How can a small helical protein hold on to a surface where greasy and charged groups lie side by side? Covering a nonpolar side chain is usually rewarding, but covering a polar one strips away its water and usually calls for a replacement partner. That was the problem posed by this site on 5-formyltetrahydrofolate cyclo-ligase from Oribacterium sp. oral taxon 078. The structures here were all modeled, so every effect on binding is a prediction, not a measurement.

Target sequence: MGDEIRERKAREREEVAELRRGLSEEYCRSADAEISSRILQHPYFQQADTIFCYISVEKEPDTKLLLESAWQMGKRVSVPRCIPGRERWMEAVEIRSFQDLGAGVLGIPEPKPGLPLVEKEEIDLALIPCISADRSGRRLGHGAGYYDRFLEGQRMHRFCLCYEKLLLDKIFVDNHDIPMERVFSEDGVYPSFSAAEEDKQVGNSGSFLSKLRRFFHRI

Starting binder, 65 residues: MKKLFKFIDSLKEVIEEYPDFFEGFSKQELEFLIEFLVQEYNEQKKKNPKLTTKDFIKALKKVLK

Modelled complex:
């Protein structure tokens, strides 16, 4: 029989992998710029002292500008290191420039040995990769569970980056899958203060926005 | 130094201090409100670099009173 969710996830990963292979460089470049702009403008990124951010590879939303901007703003920047011989174990390693990265296994950049570790409780904001996500904040990862184990029980804010063309309507999850607080694409930030949820409560939506505007007139 | 969590915790404490004002807010609405308040602080700080989060909290409580 096997786990039905596990089988569905495997099919979804293969489908999305095919879509990802079809993405053009021009699309990715344009989407990368927009995704980075949305994250840079987010108040939690602006206020974060310590971030955890993946090092992007081909046809993942690019993180170079985010990392450079974080350093320029004086933030502590940490990146993942996967620990050999431990399934789903990774640690946060402080880097202060791209020169702190070496050629890792298969040429994938990873932090050099001997750099300081950042404790998970010190991280304000995590920028998380995915295979796919949905607009409710469910995330489909590569299947090994590294990020879900890393994030389990932690307070850090969890922002997922995903190209809009790779989003699915619904990601199937189990109780071990950690939800993302926000998913950033070139077209939006999800979940939004969505008209769909607020349309079900139109009076409440108007009242909420009205109350919020009154706060600003009095501050 | 975890100033973001400290500021967010302070905002949550204000919300809890005035439960009647925030009656009817869903959990998701409160999360968006906190994001919005952090954004508003950032914008006001640009106009007044001496503004502190403590000043902002004090002003917010004045509005809620």
């Amino acid at each position: 029989m096997g786990d039905e969710i596990r089988e569905r996830k495997a099919r979804e990963r293969e489908e999305v992998a095919e879509l990802r292979r079809g993405l053009s460089e021009e699309y990715c470049r344009s989407a990368d710029a927009e995704i980075s702009s949305r994250i840079l403008q987010h108040p939690y990124f602006q206020q974060a002292d310590t971030i955890f951010c993946y090092i992007s590879v081909e046809k993942e939303p690019d993180t170079k500008l985010l990392l450079e901007s974080a350093w320029q703003m004086g933030k502590r920047v940490s990146v993942p290191r996967c620990i050999p011989g431990r399934e789903r174990w990774m640690e946060a390693v402080e880097i202060r420039s791209f020169q702190d990265l070496g050629a890792g296994v298969l040429g994938i950049p990873e932090p050099k040995p001997g750099l300081p570790l950042v404790e998970k409780e010190e991280i304000d904001l995590a920028l998380i990769p995915c295979i796919s996500a949905d607009r409710s904040g469910r995330r489909l990862g590569h299947g090994a569970g590294y990020y879900d184990r890393f994030l389990e029980g932690q307070r850090m804010h969890r922002f997922c980056l995903c190209y809009e063309k790779l989003l699915l309507d619904k990601i199937f999850v189990d109780n071990h899958d950690i939800p993302m607080e926000r998913v950033f694409s070139e077209d939006g930030v999800y979940p939004s203060f969505s008209a769909a949820e607020e349309d079900k409560q139109v009076g409440n939506s108007g009242s909420f926005l009205s109350k919020l505007r009154r706060f600003f007139h009095r501050i | 130094m975890k100033k973001l969590f400290k500021f967010i915790d302070s905002l949550k404490e204000v919300i809890e201090e005035y439960p009647d004002f925030f009656e009817g807010f869903s959990k998701q609405e409160l999360e968006f409100l906190i994001e919005f308040l952090v954004q508003e602080y950032n914008e006001q700080k640009k106009k007044n670099p001496k503004l502190t989060t403590k000043d902002f909290i004090k002003a917010l409580k004045k509005v809620l009173k």

The binder had three helices. Its first lay against target Y44 and R155, its second ran past target H42, R182 and F208, and its third reached target F215. Each variant was built on, and compared with, the best design so far, called the template. Swaps always refer to binder residues.

The first variant tried E29->D, and binding held steady, per the model. In helix 2, E29 had rested against target F193 and F208. The shorter aspartate left those rings and hydrogen-bonded to target Q201, but also approached the like charge of E197. Gains and losses may have canceled, and the template stayed as it was.

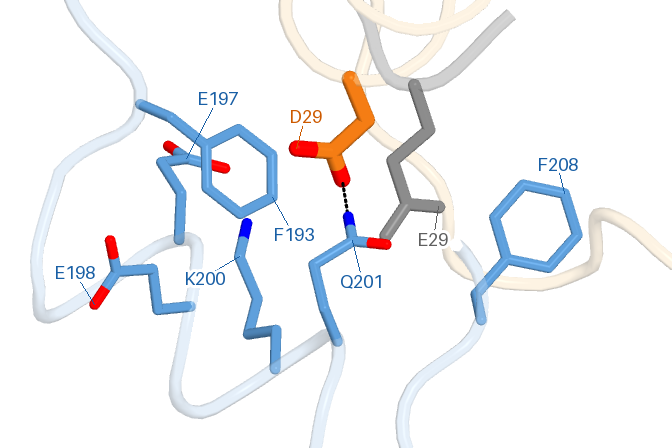
E29->D near target F193, E197, Q201 and F208, with the old side chain gray, the new one orange and target residues blue. Only one of the repeated predictions is pictured each time, with dashes for its possible hydrogen bonds; a bond that most other predictions lack is treated as absent in the text.

F5->L with V63->K was predicted to enhance affinity over the template. In helix 1, F5 had covered target D124, R155 and M156; leucine kept only R155, while neighboring binder L4 gained target D124 and H157. In helix 3, position 63 traded target F215 and R218 for I219. The smaller leucine may have let helix 1 settle differently, though neither swap was tested alone. Both were carried forward.

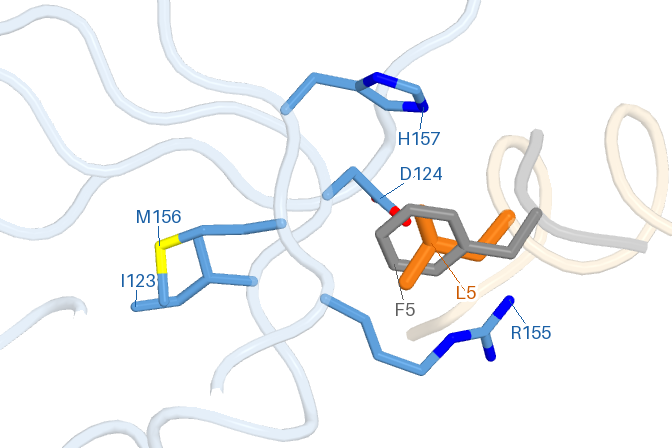
F5->L beside target D124, R155, M156 and H157.

F21->H, placed in the template, seemed favorable to predicted binding. This loop phenylalanine had leaned on target F215, whereas the more polar histidine made no lasting contact with the target. The contacts did not explain the gain, but H21 joined the template.

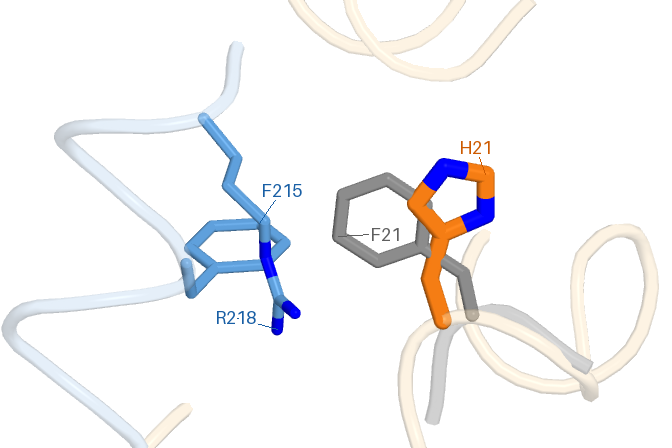
F21->H near target F215 and R218.

L33->F with F36->E appeared to impair modeled binding. In helix 2, L33 had only grazed target F208 and L212, and the new ring reached L212, F215 and F216. E36 still lay against target L212 and F216, now putting a carboxylate where an aromatic ring had been. The cost of drying that charge plausibly outweighed any added packing, although the swaps were not separated. Both were dropped.

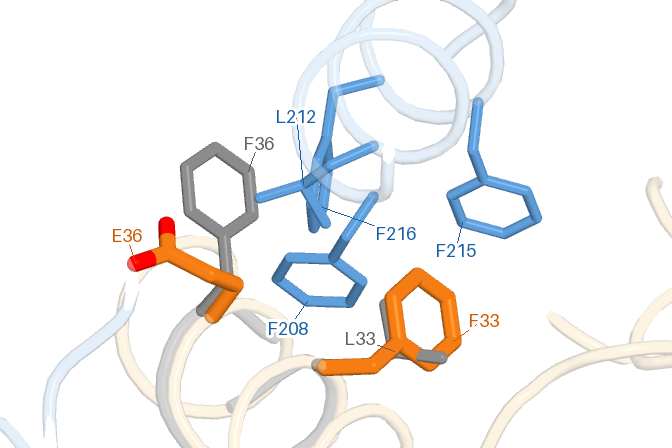
L33->F and F36->E among target F208, L212, F215 and F216.

The E40->F variant seemed, by prediction, to bind far less strongly than the template. E40, in helix 2, had just brushed target F216, so an aromatic partner might have looked attractive. The variant could not be placed reliably on the target, however, leaving no new contacts to explain the loss. E40 stayed.

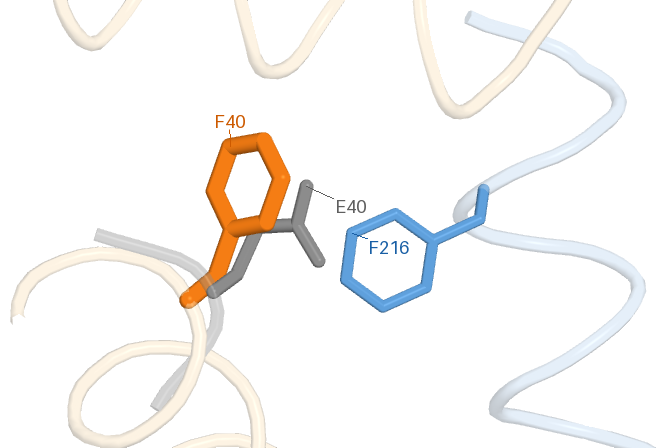
E40->F near target F216, with the variant laid onto the earlier design's pose.

With Q28->L, binding held level in the model. Both glutamine and leucine at this helix 2 position lay against target P191. Leucine is chemically a good match for a proline ring, but it found no additional partner here and was not adopted.

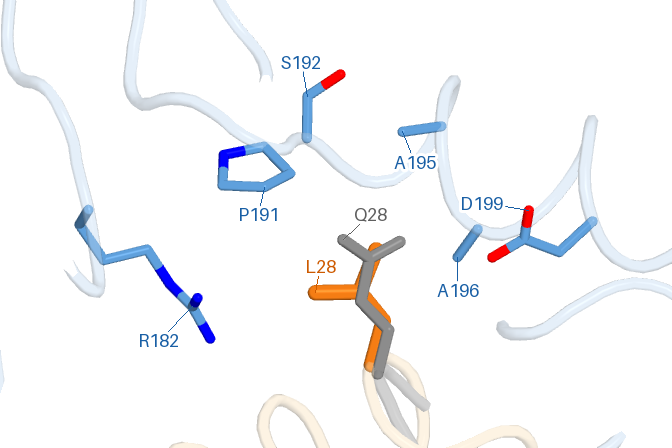
Q28->L near target P191, S192 and A196.

K2->T was predicted to raise affinity relative to the template. In the loop before helix 1, lysine had lain against target E122. Threonine kept that contact and added packing and a hydrogen bond with target D124. A short hydroxyl-bearing side chain can meet a carboxylate with little loss of freedom, which may have outweighed binder K3 losing target D49 and binder L4 losing Q47 and A48. T2 was kept.

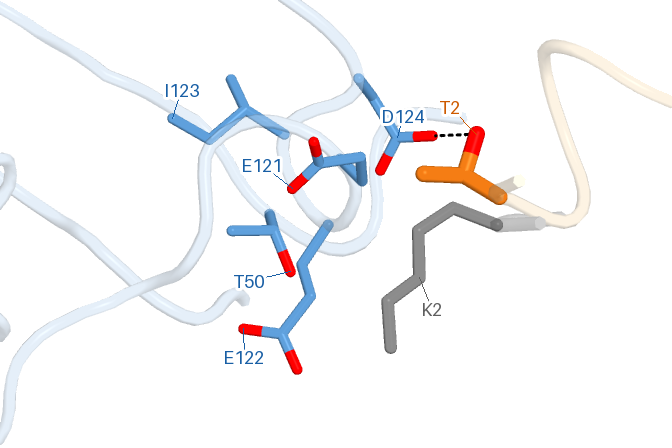
K2->T beside target E121, E122 and D124.

Introducing E35->D seemed highly unfavorable to predicted binding. From helix 2, E35 had hydrogen-bonded to target H42, packed against H42 and Y44, and formed a salt bridge with R182, despite the nearby negative charge of E181. The variant gave no trustworthy bound structure. Aspartate has the same charge but is one methylene shorter, so lost reach was the likely cause. The template kept E35.

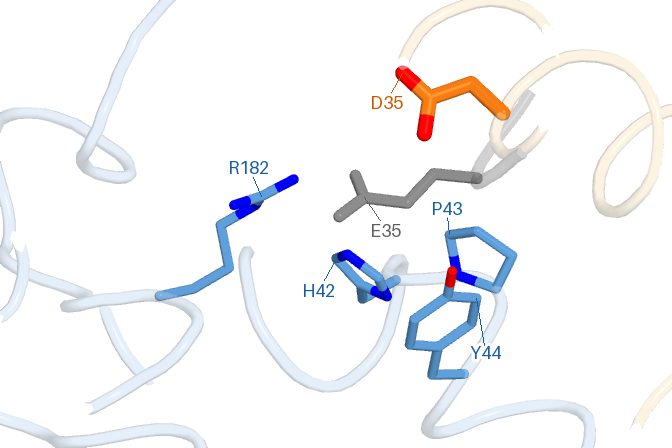
E35->D near target H42, Y44 and R182, with the variant laid onto the earlier design's pose.

N42->Y appeared to weaken computed binding. In helix 2, asparagine had hydrogen-bonded to both target Q46 and Q47. Tyrosine packed against the pair but bonded only to Q46, and binder L37 lost target F216. A compact amide, able to donate and accept hydrogen bonds, probably suited these glutamines better than a bulky ring. The swap was discarded.

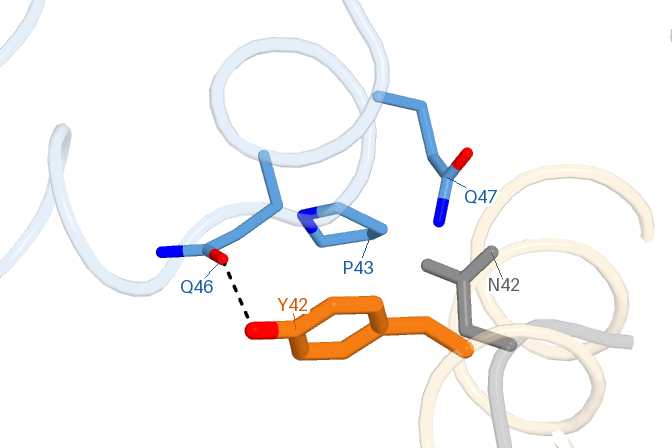
N42->Y beside target P43, Q46 and Q47.

Q28->L came up again, and this variant seemed to bind more strongly than the template in the model. Glutamine now only skimmed target P191 and S192, while leucine packed against P191 and A196, both small nonpolar partners. The template had acquired T2 since the neutral result, so the benefit may have depended on context or on small differences in the modeled pose. L28 was carried forward.

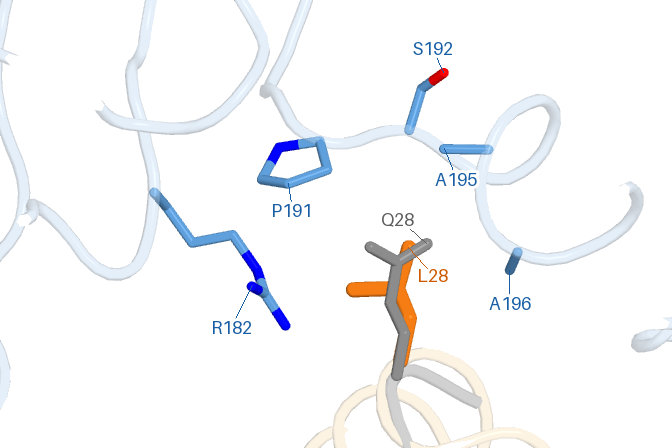
Q28->L near target P191, S192 and A196.

The next variant tried F32->L, and modeled binding was essentially unchanged. In helix 2, the ring had touched target R182, S192, F193 and F208. Leucine kept the phenylalanines, and binder E29 picked up F193. Nonpolar contact with those rings was apparently enough, but with no gain, F32 remained.

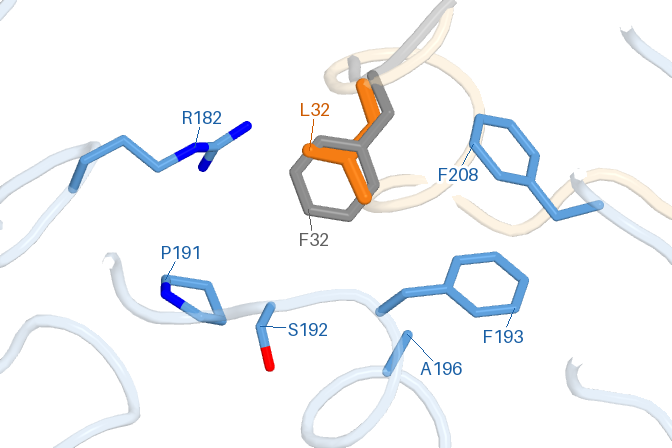
F32->L among target R182, S192, F193 and F208.

K27->D with E29->Q was predicted to preserve the template's affinity. Position 27, in helix 2, had no persistent target partner with either charge. Q29 still packed against target F208 but gave up the glutamate's salt bridge to K211, suggesting that this ion pair contributed little. Neither swap was retained.

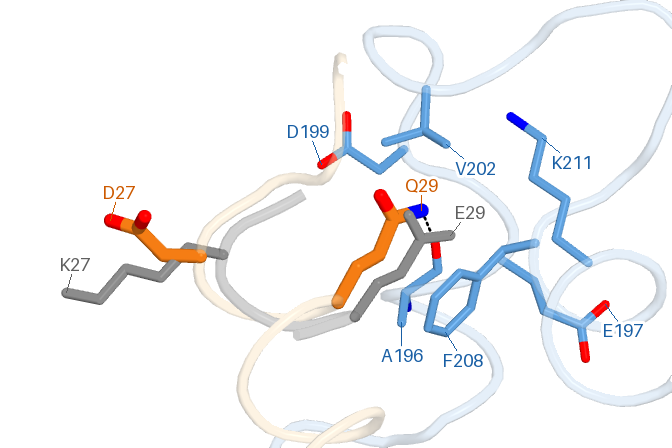
K27->D and E29->Q, with target E197, F208 and K211.

Together, I8->V, S10->D and L33->V seemed favorable to computed binding. In helix 1, V8 kept isoleucine's contacts with target Y44 and H157, binder L4 gained H157, and position 10 stayed clear of the target. In helix 2, V33 packed against target F208 and L212, which leucine had touched only lightly. Smaller side chains may have let the helices sit closer, though no single swap could be credited. All three entered the template.

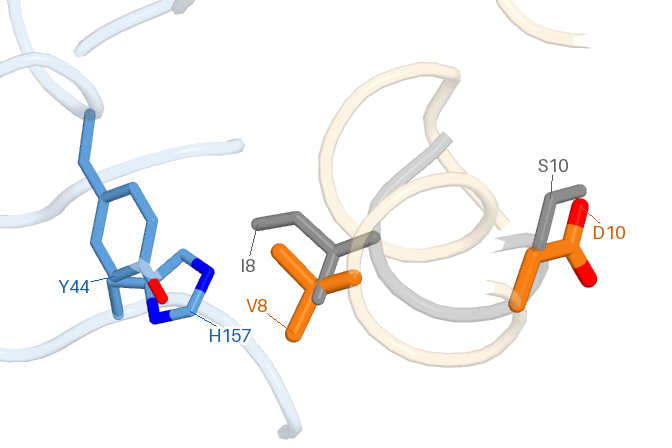
I8->V and S10->D, with target Y44 and H157.

I34->V appeared to have no real effect on predicted binding. Either residue at this helix 2 position made only glancing contact with target Y44, so the missing methyl group probably had little to do at the interface. I34 was left in place.

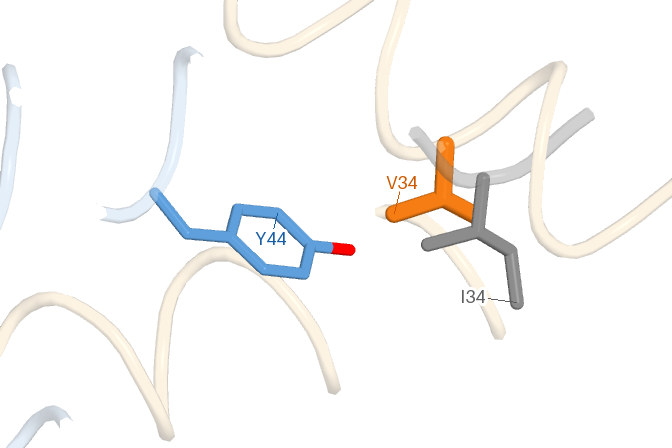
I34->V near target Y44.

The variant combining K3->L, L28->I and N42->L seemed to bind much less strongly than the template, per the model. In helix 1, L3 pressed a nonpolar group against charged target D49. The branched I28 lost target P191. L42 packed against target P43 and Q46 but could not make asparagine's hydrogen bond to Q46. Any of these could have contributed, and the last echoed the loss of the amide in N42->Y. None was kept.

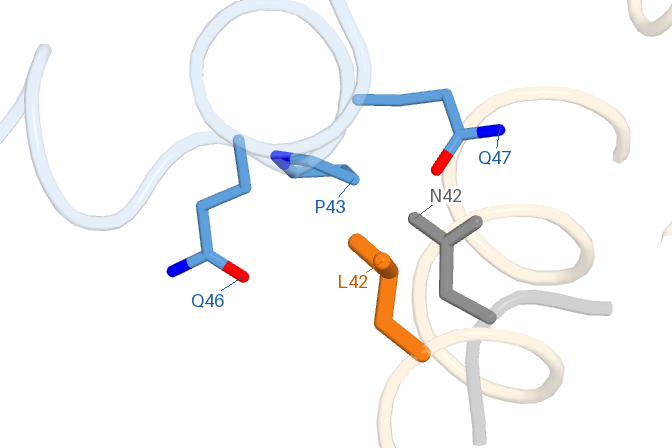
N42->L beside target P43, Q46 and Q47.

E35->D was tried on the newer template, and predicted binding dropped sharply. This time the contacts could be read: aspartate kept the salt bridge to target R182 and hydrogen-bonded to Y44, but lost the bond to H42 and the packing against H42 and Y44. Charge alone was evidently insufficient, and glutamate's length probably let it serve these partners at once. E35 stayed.

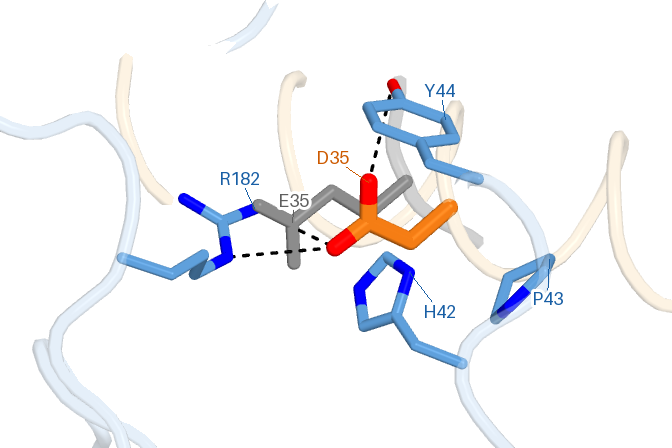
E35->D among target H42, Y44 and R182.

K3->R was expected to leave affinity about where the template had it. Lysine had been in faint contact with target D49 and D124. Arginine formed a salt bridge with D49 and hydrogen-bonded to the side chain and backbone of target Q47, while binder V33 lost target F208. Polar bonds near solvent often merely replace bonds to water, which may explain the flat result. The swap was not adopted.

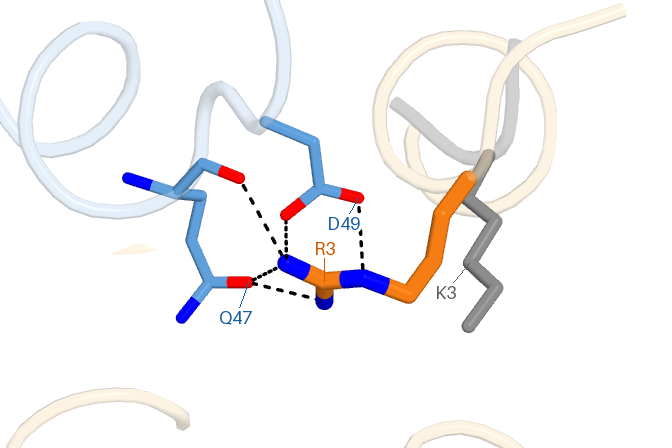
K3->R beside target Q47 and D49.

E29->K with V38->S seemed strongly unfavorable to modeled binding. Position 29 moved from target F193 to F208. Further along helix 2, V38 had packed against target P43, Y44 and Q47; serine kept P43 and made a backbone hydrogen bond with Q47 but lost Y44, and binder Y41 lost target Q47. Since position 29 had tolerated aspartate and glutamine, the missing valine was the likelier cause, although the charge reversal could not be excluded. Both swaps were rejected.

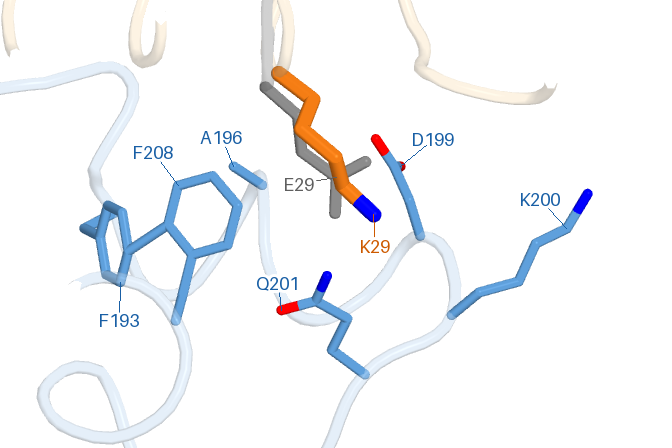
E29->K near target F193, Q201 and F208.

The best design overall carried K2->T, F5->L, I8->V, S10->D, F21->H, Q28->L, L33->V and V63->K. It was predicted to bind far better than the starting binder, with a confidently modeled interface.

Final binder: MTKLLKFVDDLKEVIEEYPDHFEGFSKLELEFVIEFLVQEYNEQKKKNPKLTTKDFIKALKKKLK

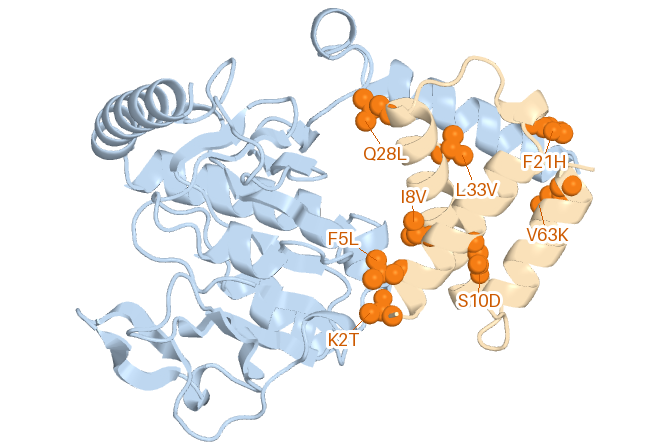
The whole final complex, with the target pale blue, the binder pale orange and side chains that differ from the start as orange spheres.

For this target, the predictions favored a few well-fitted polar groups set among nonpolar contacts. The clearest preference was glutamate at binder position 35, spanning target H42, Y44 and R182. They also favored threonine at 2 for target D124 and asparagine at 42 for Q46, while binder E31 and D9 supplied salt bridges, never tested directly, to target R182 and R155.

The favored nonpolar side chains were mostly modest in size: binder L4, L5 and V8 around target Y44 and H157, L28 on P191, V33 on F208 and L212, and V38 on P43 and Y44. Binder position 32 accepted phenylalanine or leucine against target F193, and F36 covered target L212 and F216. The predictions argued against shortening E35, putting phenylalanine at 40 or tyrosine at 42 and, less certainly because other swaps came along, leucine at 42, a charge at 36 or a small polar residue at 38.